Antibody Fv substitutions against the DnaJ J domain

An aspartate near the start of a helix stands out at this site on the J domain of the chaperone DnaJ from Zymomonas mobilis: every heavy-chain CDR of the starting antibody reaches it. All structures and binding effects here are computed, not measured.

Target sequence: DYYSLLEVERTADDKTIKTSYRRLAMRYHPDRNPGDSDAEERFKAISEAYDCLKDPQKRAAYDRYG

Starting Fv: VH: QVQLQESGPGLVKPSETLSLTCTVSGGSVDDGRSYWGWIRQPPGKGLEWIGSIFFRRYTKYNPSLKSRVTISVDTSKNQFSLKMNSMTAADTAVYYCARLRLYIDKDSGRLAGLAADYWGQGTLVTVSS VL: QSALTQPPSVSGAPGQRVAISCTGSSANIGAGNYVHWYQQLPRTAPKLLIYGNSNRPSGVPDRFSGSQSGTSASLVITGLQPEDEADYFCQSRDDSQDAGVFGTGTKVTVL

In silico complex, binder last:
Amino acid sequence: DYYSLLEVERTADDKTIKTSYRRLAMRYHPDRNPGDSDAEERFKAISEAYDCLKDPQKRAAYDRYG
Amino acid sequence: QVQLQESGPGLVKPSETLSLTCTVSGGSVDDGRSYWGWIRQPPGKGLEWIGSIFFRRYTKYNPSLKSRVTISVDTSKNQFSLKMNSMTAADTAVYYCARLRLYIDKDSGRLAGLAADYWGQGTLVTVSS
Amino acid sequence: QSALTQPPSVSGAPGQRVAISCTGSSANIGAGNYVHWYQQLPRTAPKLLIYGNSNRPSGVPDRFSGSQSGTSASLVITGLQPEDEADYFCQSRDDSQDAGVFGTGTKVTVL
Repeated sequence: DYYSLLEVERTADDKTIKTSYRRLAMRYHPDRNPGDSDAEERFKAISEAYDCLKDPQKRAAYDRYG
Repeated sequence: QVQLQESGPGLVKPSETLSLTCTVSGGSVDDGRSYWGWIRQPPGKGLEWIGSIFFRRYTKYNPSLKSRVTISVDTSKNQFSLKMNSMTAADTAVYYCARLRLYIDKDSGRLAGLAADYWGQGTLVTVSS
Repeated sequence: QSALTQPPSVSGAPGQRVAISCTGSSANIGAGNYVHWYQQLPRTAPKLLIYGNSNRPSGVPDRFSGSQSGTSASLVITGLQPEDEADYFCQSRDDSQDAGVFGTGTKVTVL
């Protein structure tokens, strides 16, 4: 799930989610991992998770429906 | 501790499609950190990577097999699967499912690549008329 | 698909040291890609023995060690024991194929 991808608890606040996203995004960023498709897949997944969880309405829908 | 178990037919006719399933227990196929892979070993021979799936959708396949391989996840059953079309005698092998993890070298911060830290027991698939 | 090259077999007496080479190319080990090692006991699935060139997972004895230099890697077993008789495979990532590649395998025989 998205919380596991971002390495945060399901109850995490917005600041905790954002902090974890920034750390993970830097670790797997294409500029730091050129040509590494495993890093690219991880970066896409964490970006998708953050795009959902940073928006209160999307997060609420995700928590209810998955 | 994760356990993996392959299931599927042991005998497949030439030109037919192989369908194998790996059941995951002691962990979640949707854990957001694991890559779920298939590896095969012809009798008496070495290991060949077939492909992997990350987060139920990001697939990567061995280029020599890519045209005939599909890997997918069923989160409701906690399973992932291999489909391989157009089977020939050369595809006779023991097929393993595996959990792969992407390791990080803590000293340099570099990615150390994927390694399979849990394996199923393997299932022999024979391609014969 | 290129395989990493390993000697087909090595042997040693109990207590001795054996080394298994794993030779790649500039597209894999020589590109700076890390090497993992697997032990496969007879009629069993492989087991992760070394990851990231030199790291031992929990439960792997310290008589197993790994190293990497240039386009090659090496697995060393010191204090060889009868239960170490197995096939050993190295593995890395090949940049040109964007795929995992395994070594050809080495059978270790304990005399």

Antibody residues are marked HC (heavy chain) or LC (light chain) and numbered sequentially along each chain. Unmarked residues, such as that aspartate, Asp38, are the target's. Each mutant is built on and compared with the best design so far.

HC Phe55Val/Lys60Ser alters a CDR-H2 ring lying against Asp1, Tyr2 and Leu5, and a lysine that hydrogen-bonds to Ser37 and salt-bridges to Asp38. Predicted binding is weaker. No reliable pose emerges, and both replacements may be too short to reach these partners.

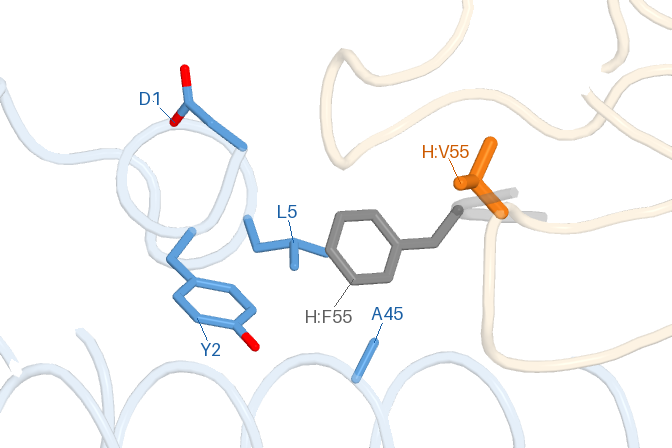
HC Phe55Val overlaid on the earlier pose near Asp1, Tyr2 and Leu5, with the old side chain gray, the new one orange and target residues blue. These views use one predicted model apiece and draw its polar contacts as dashes; the discussion ignores those that don't recur across predictions.

HC Tyr58Arg/Lys60Tyr/Ile104Tyr replaces a tyrosine covering Glu41, Lys44 and Ala45, the same lysine, and a CDR-H3 isoleucine against Arg27. The mutant is predicted to bind more weakly. Its placement is uncertain, though losing the ring or the Asp38 charge pair could be responsible.

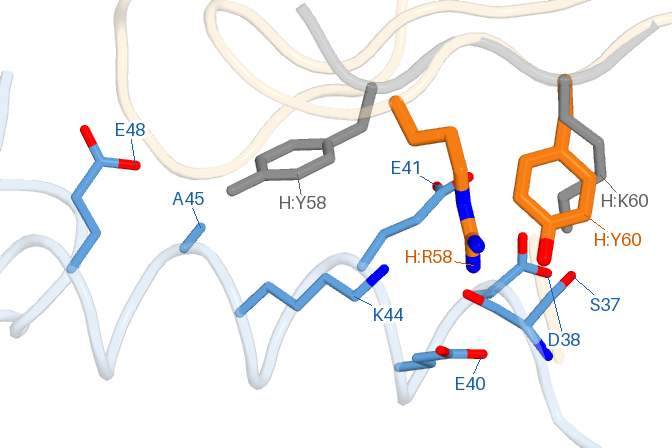
HC Tyr58Arg/Lys60Tyr overlaid on the earlier pose near Asp38, Glu41 and Lys44.

HC Asp31Asn/Ile104Tyr pairs that substitution beside Arg27 with one at an aspartate grazing Ser4. Predicted binding is much stronger, and both are carried forward. HC Tyr104 rests on Arg27, while HC Asn31 only brushes Asp1 and Ser4. HC Gly32 gains a backbone hydrogen bond to Ser4, HC Arg33 loses one to Arg42, and HC Phe55 reaches Ala45 and Glu48. A ring may offer Arg27 a broader surface, but neither substitution is tested alone.

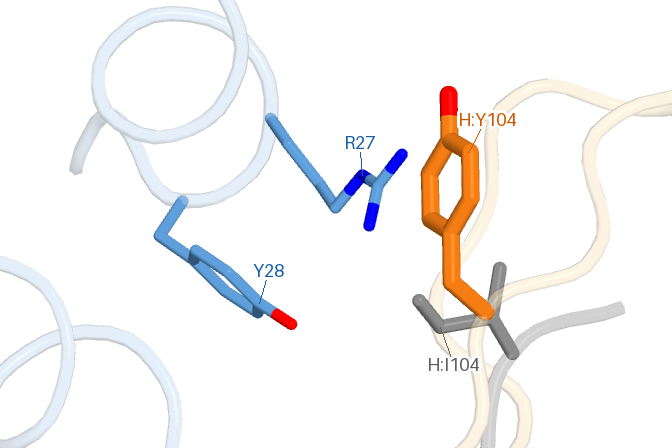
HC Ile104Tyr beside Arg27 and Tyr28.

HC Asn31Asp/Tyr103Phe restores the aspartate near Ser4 and removes a hydroxyl from a residue without steady target contact. Much weaker binding is predicted. The HC Gly32 bond to Ser4 disappears, as does HC Leu111 packing on Ala39. Neither new side chain does more than graze the target, so the effect may come through loop shape.

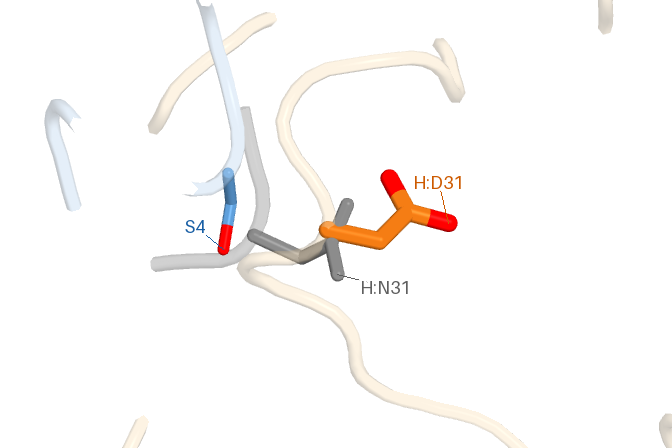
HC Asn31Asp beside Ser4.

HC Arg33Glu/Phe54Leu changes an arginine lying along Glu7 and a ring set among Leu5, Glu41, Arg42 and Ala45. Predicted binding weakens sharply, leaving no dependable pose. Glu7 may repel the glutamate, and leucine may fill the ring's space poorly.

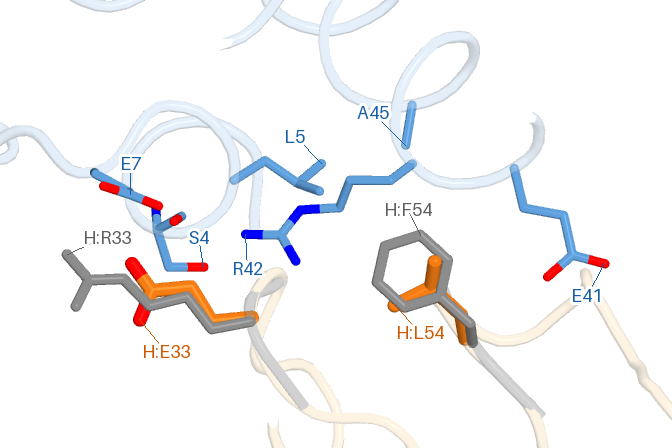
HC Arg33Glu/Phe54Leu overlaid on the earlier pose near Glu7, Glu41 and Arg42.

HC Arg57Phe/Leu111Asp with LC Arg93Tyr replaces, respectively, the salt-bridge partner of Glu48, a leucine against Tyr28, Asn33 and Ala39, and an arginine touching Asp36 and bonding to the Gly35 backbone. Modelled binding is far weaker. The new contacts are unresolved, but burying a carboxylate in place of leucine is probably costly, as is removing positive charge near acids.

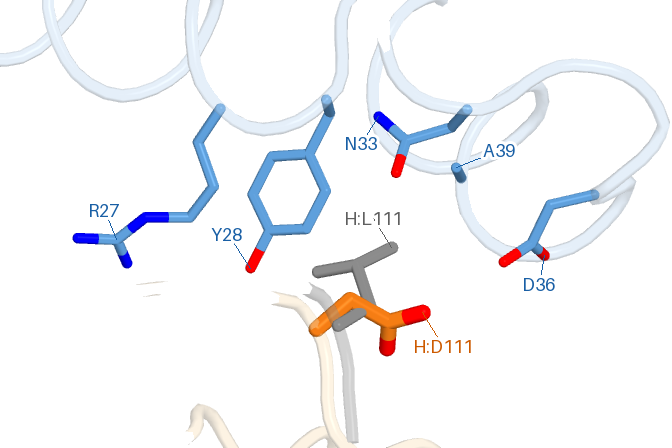
HC Leu111Asp overlaid on the earlier pose near Tyr28, Asn33 and Ala39.

HC Lys60Ser with LC Ala99Tyr shortens the lysine at Ser37 and Asp38 and enlarges an alanine with no lasting target contact. The prediction is much weaker binding, without a trustworthy pose. Each mutant lacking this lysine has fared worse, suggesting that its salt bridge matters, although it never changes alone.

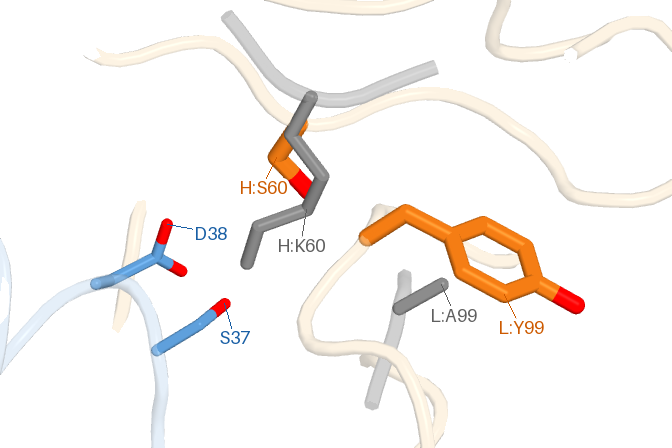
HC Lys60Ser and LC Ala99Tyr overlaid on the earlier pose near Ser37 and Asp38.

HC Arg33Lys/Arg57Glu exchanges the arginines that meet Glu7 and Glu48. Predicted binding is far weaker. HC Lys33 still lies on Glu7, but HC Glu57 puts a negative charge beside Glu48, making repulsion a likely cause. HC Phe55 also leaves Glu48, and HC Gly32 loses its Ser4 bond.

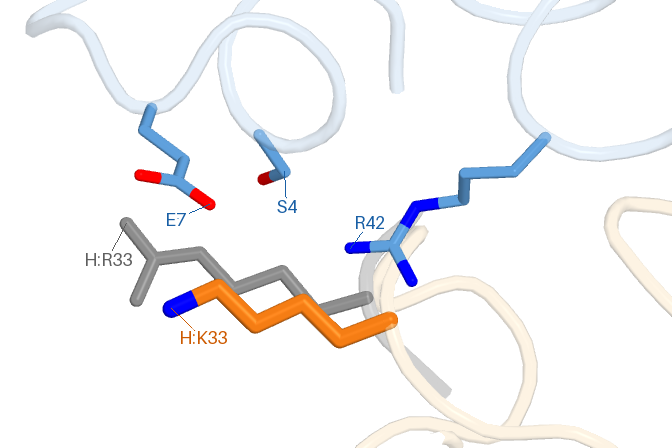
HC Arg33Lys with Ser4, Glu7 and Arg42.

HC Gly32Glu/Leu111Arg/Leu114Arg puts charges in place of the glycine bonded to Ser4 and the leucines against Tyr28 and Asp38. Binding is computed to be much weaker. No pose is convincing; even near acidic Asp38, long charged side chains may fit badly where compact ones sat.

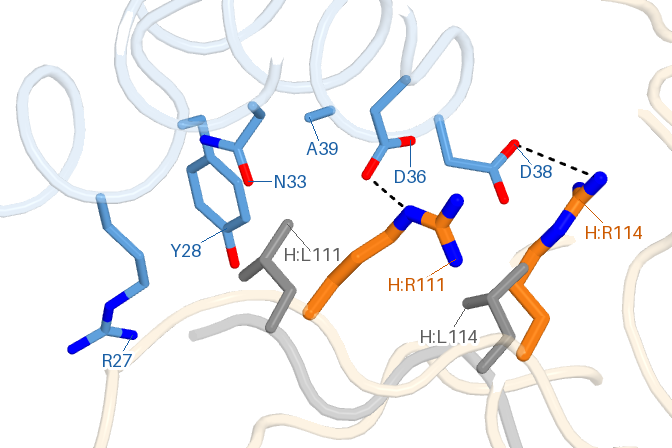
HC Leu111Arg/Leu114Arg with Tyr28, Asn33 and Asp38.

HC Asp30Glu/Tyr35Val lengthens an aspartate hydrogen-bonded to the Asp1 backbone and shrinks a tyrosine skimming Asp38 and Arg42. Predicted binding becomes far weaker. With the geometry uncertain, contacts cannot explain this, though the tyrosine might support neighbouring loops.

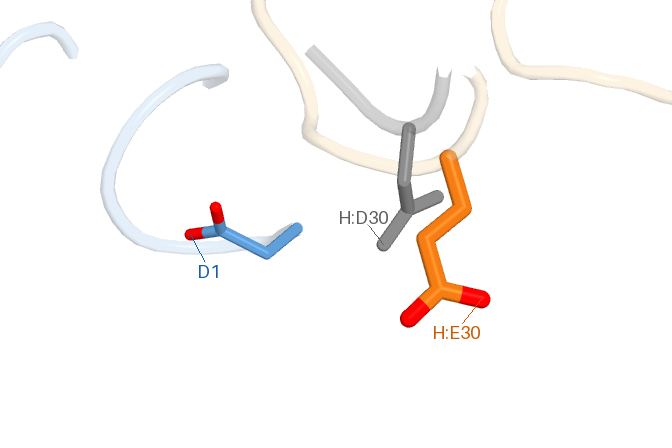
HC Asp30Glu overlaid on the earlier pose near Asp1.

HC Asp30Leu/Asn31Asp/Arg33Thr reworks the CDR-H1 stretch facing Asp1, Ser4 and Glu7. Predicted binding is stronger, making this the best design so far. HC Leu30 keeps the backbone-to-backbone bond with Asp1, and HC Thr33 touches both Glu7 and Arg42. HC Tyr35 settles against Asp38, and HC Leu111 reaches Arg27. A small neutral residue may suit the space between opposite target charges, though its share is unknown. HC Asp31, again grazing Ser4, proves compatible with the HC Gly32 bond.

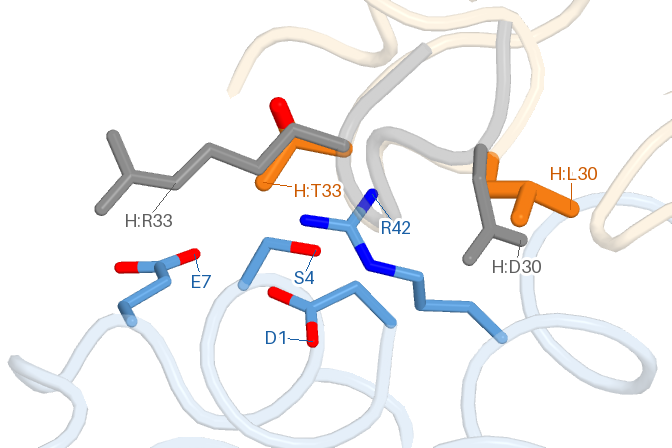
HC Asp30Leu/Arg33Thr with Asp1, Glu7 and Arg42.

HC Gly32His/Leu114Tyr introduces rings at the glycine bonded to Ser4 and the leucine on Asp38. Much weaker predicted binding follows. The complex has no well-defined arrangement, and crowding at either position is plausible.

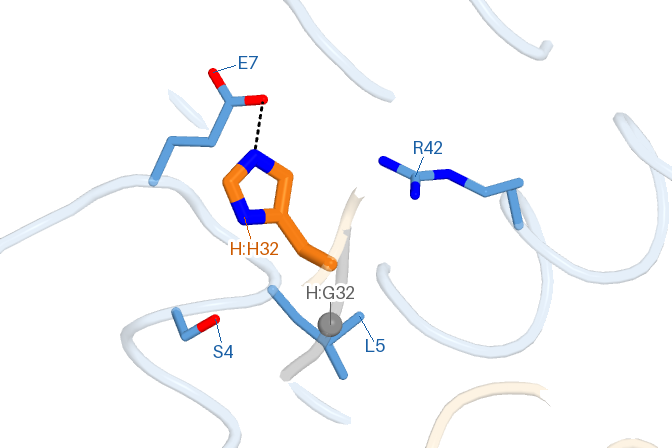
HC Gly32His with Ser4, Leu5, Glu7 and Arg42.

HC Asp107Ile with LC Asp95Ser replaces CDR3 aspartates that make no consistent target contact. Binding is predicted to be stronger, and both substitutions stay. The new residues also lack steady contacts, so the interface does not explain the gain. Less negative charge facing an acid-rich site is one possibility.

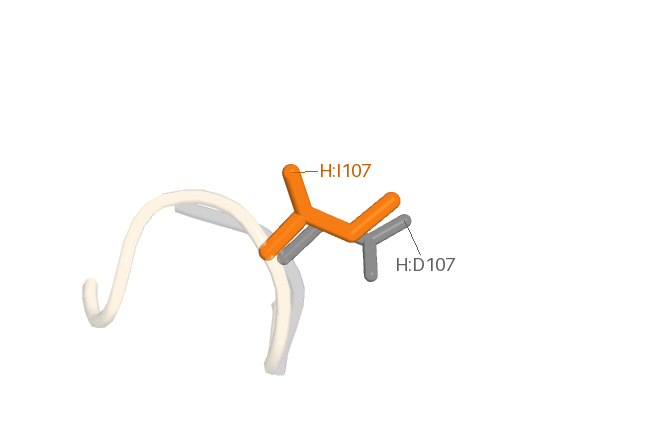
HC Asp107Ile, with no target residue close enough to draw.

HC Phe54Ile/Arg57Val swaps the ring on Glu41, Arg42 and Ala45 and the arginine paired with Glu48 for branched aliphatic residues. Predicted binding is much weaker. HC Ile54 scarcely reaches Glu41 and Arg42, and HC Val57 has no stable partner. Added packing of HC Lys60 on Asp38 apparently cannot make up for these losses.

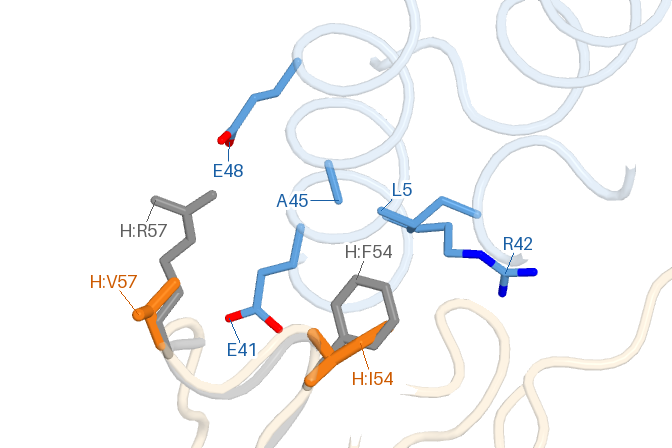
HC Phe54Ile/Arg57Val with Glu41, Arg42, Ala45 and Glu48.

HC Gly32Phe/Arg57Asn with LC Arg93His changes the glycine at Ser4, the arginine at Glu48 and the arginine at Gly35 and Asp36. The model gives far weaker binding. HC Phe32 lies on Asp1, Tyr2 and Leu5, while HC Phe55 loses Leu5 and HC Thr33 loses Glu7. HC Asn57 and LC His93 disengage, although HC Arg56 takes over the Glu48 salt bridge. The new ring may compete with existing packing, compounding the loss of the arginines.

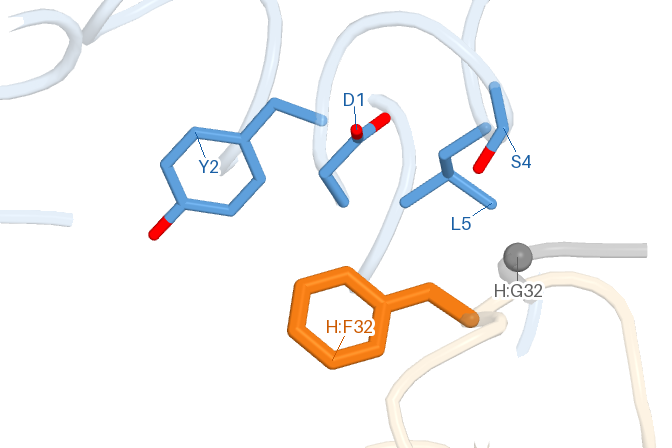
HC Gly32Phe with Asp1, Tyr2, Ser4 and Leu5.

HC Thr33Asp with LC Asp98Ser replaces the threonine between Glu7 and Arg42 and an aspartate that hydrogen-bonds to Ser37 despite sitting near Asp36. Predicted binding is weaker. HC Asp33 forms a salt bridge and a backbone hydrogen bond with Arg42, and salt bridges join HC Lys60 to Glu41 and LC Arg93 to Asp36. However, LC Ser98 lets go of Ser37, and some packing on Arg27, Tyr28 and Lys44 is lost, which seems to outweigh the new charge pairs.

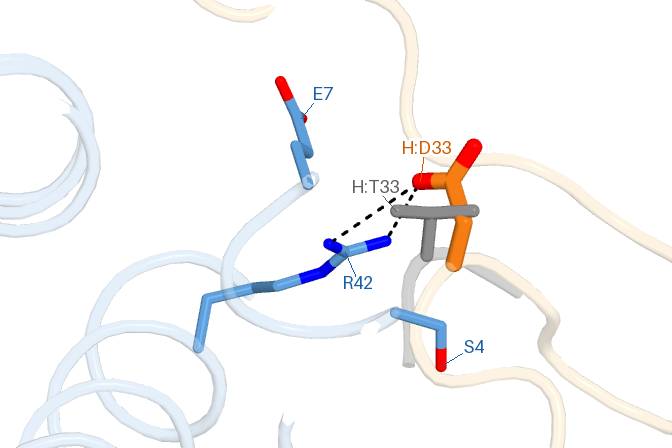
HC Thr33Asp with Ser4, Glu7 and Arg42.

The best design overall carries HC Asp30Leu/Arg33Thr/Ile104Tyr/Asp107Ile and LC Asp95Ser. Its interface is confidently modelled, and its predicted binding is much stronger than that of the starting Fv.

Final Fv: VH: QVQLQESGPGLVKPSETLSLTCTVSGGSVLDGTSYWGWIRQPPGKGLEWIGSIFFRRYTKYNPSLKSRVTISVDTSKNQFSLKMNSMTAADTAVYYCARLRLYYDKISGRLAGLAADYWGQGTLVTVSS VL: QSALTQPPSVSGAPGQRVAISCTGSSANIGAGNYVHWYQQLPRTAPKLLIYGNSNRPSGVPDRFSGSQSGTSASLVITGLQPEDEADYFCQSRDSSQDAGVFGTGTKVTVL

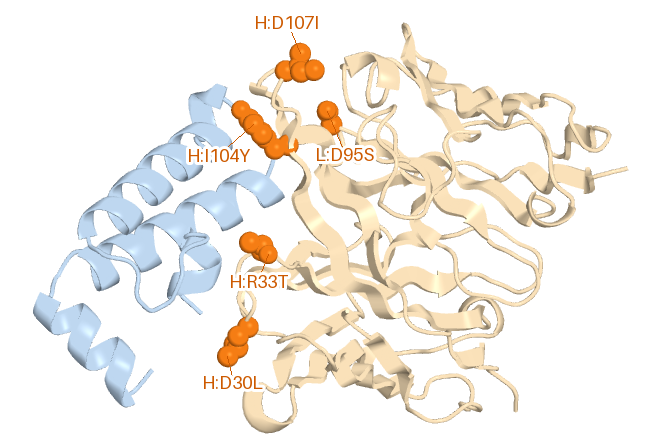
The final complex, with the target pale blue, the Fv pale orange and side chains that differ from the start as orange spheres.

The predictions favor aromatic packing bordered by positive charge, though every position is judged from combined substitutions. Rings at HC 54, 55 and 58 cover Tyr2, Leu5 and the helix face from Glu41 to Ala45. Leucines at HC 102, 111 and 114, together with HC Tyr104, cover Arg27, Tyr28 and Asp38. HC Arg57 and HC Lys60 supply long basic side chains for Glu48 and Asp38, while LC Arg93 and LC Asp98 hydrogen-bond to Gly35 and Ser37.

In CDR-H1, the favored design makes backbone bonds to Asp1 and Ser4, with glycine at HC 32 and neutral threonine at HC 33. Uncharged residues are also favored at HC 107 and LC 95, outside the contact surface. The predictions argue against shrinking the CDR-H2 rings, charging the CDR-H3 contact leucines, enlarging HC Gly32, placing an acid beside Glu48, or trading hydrogen bonds and packing for extra salt bridges.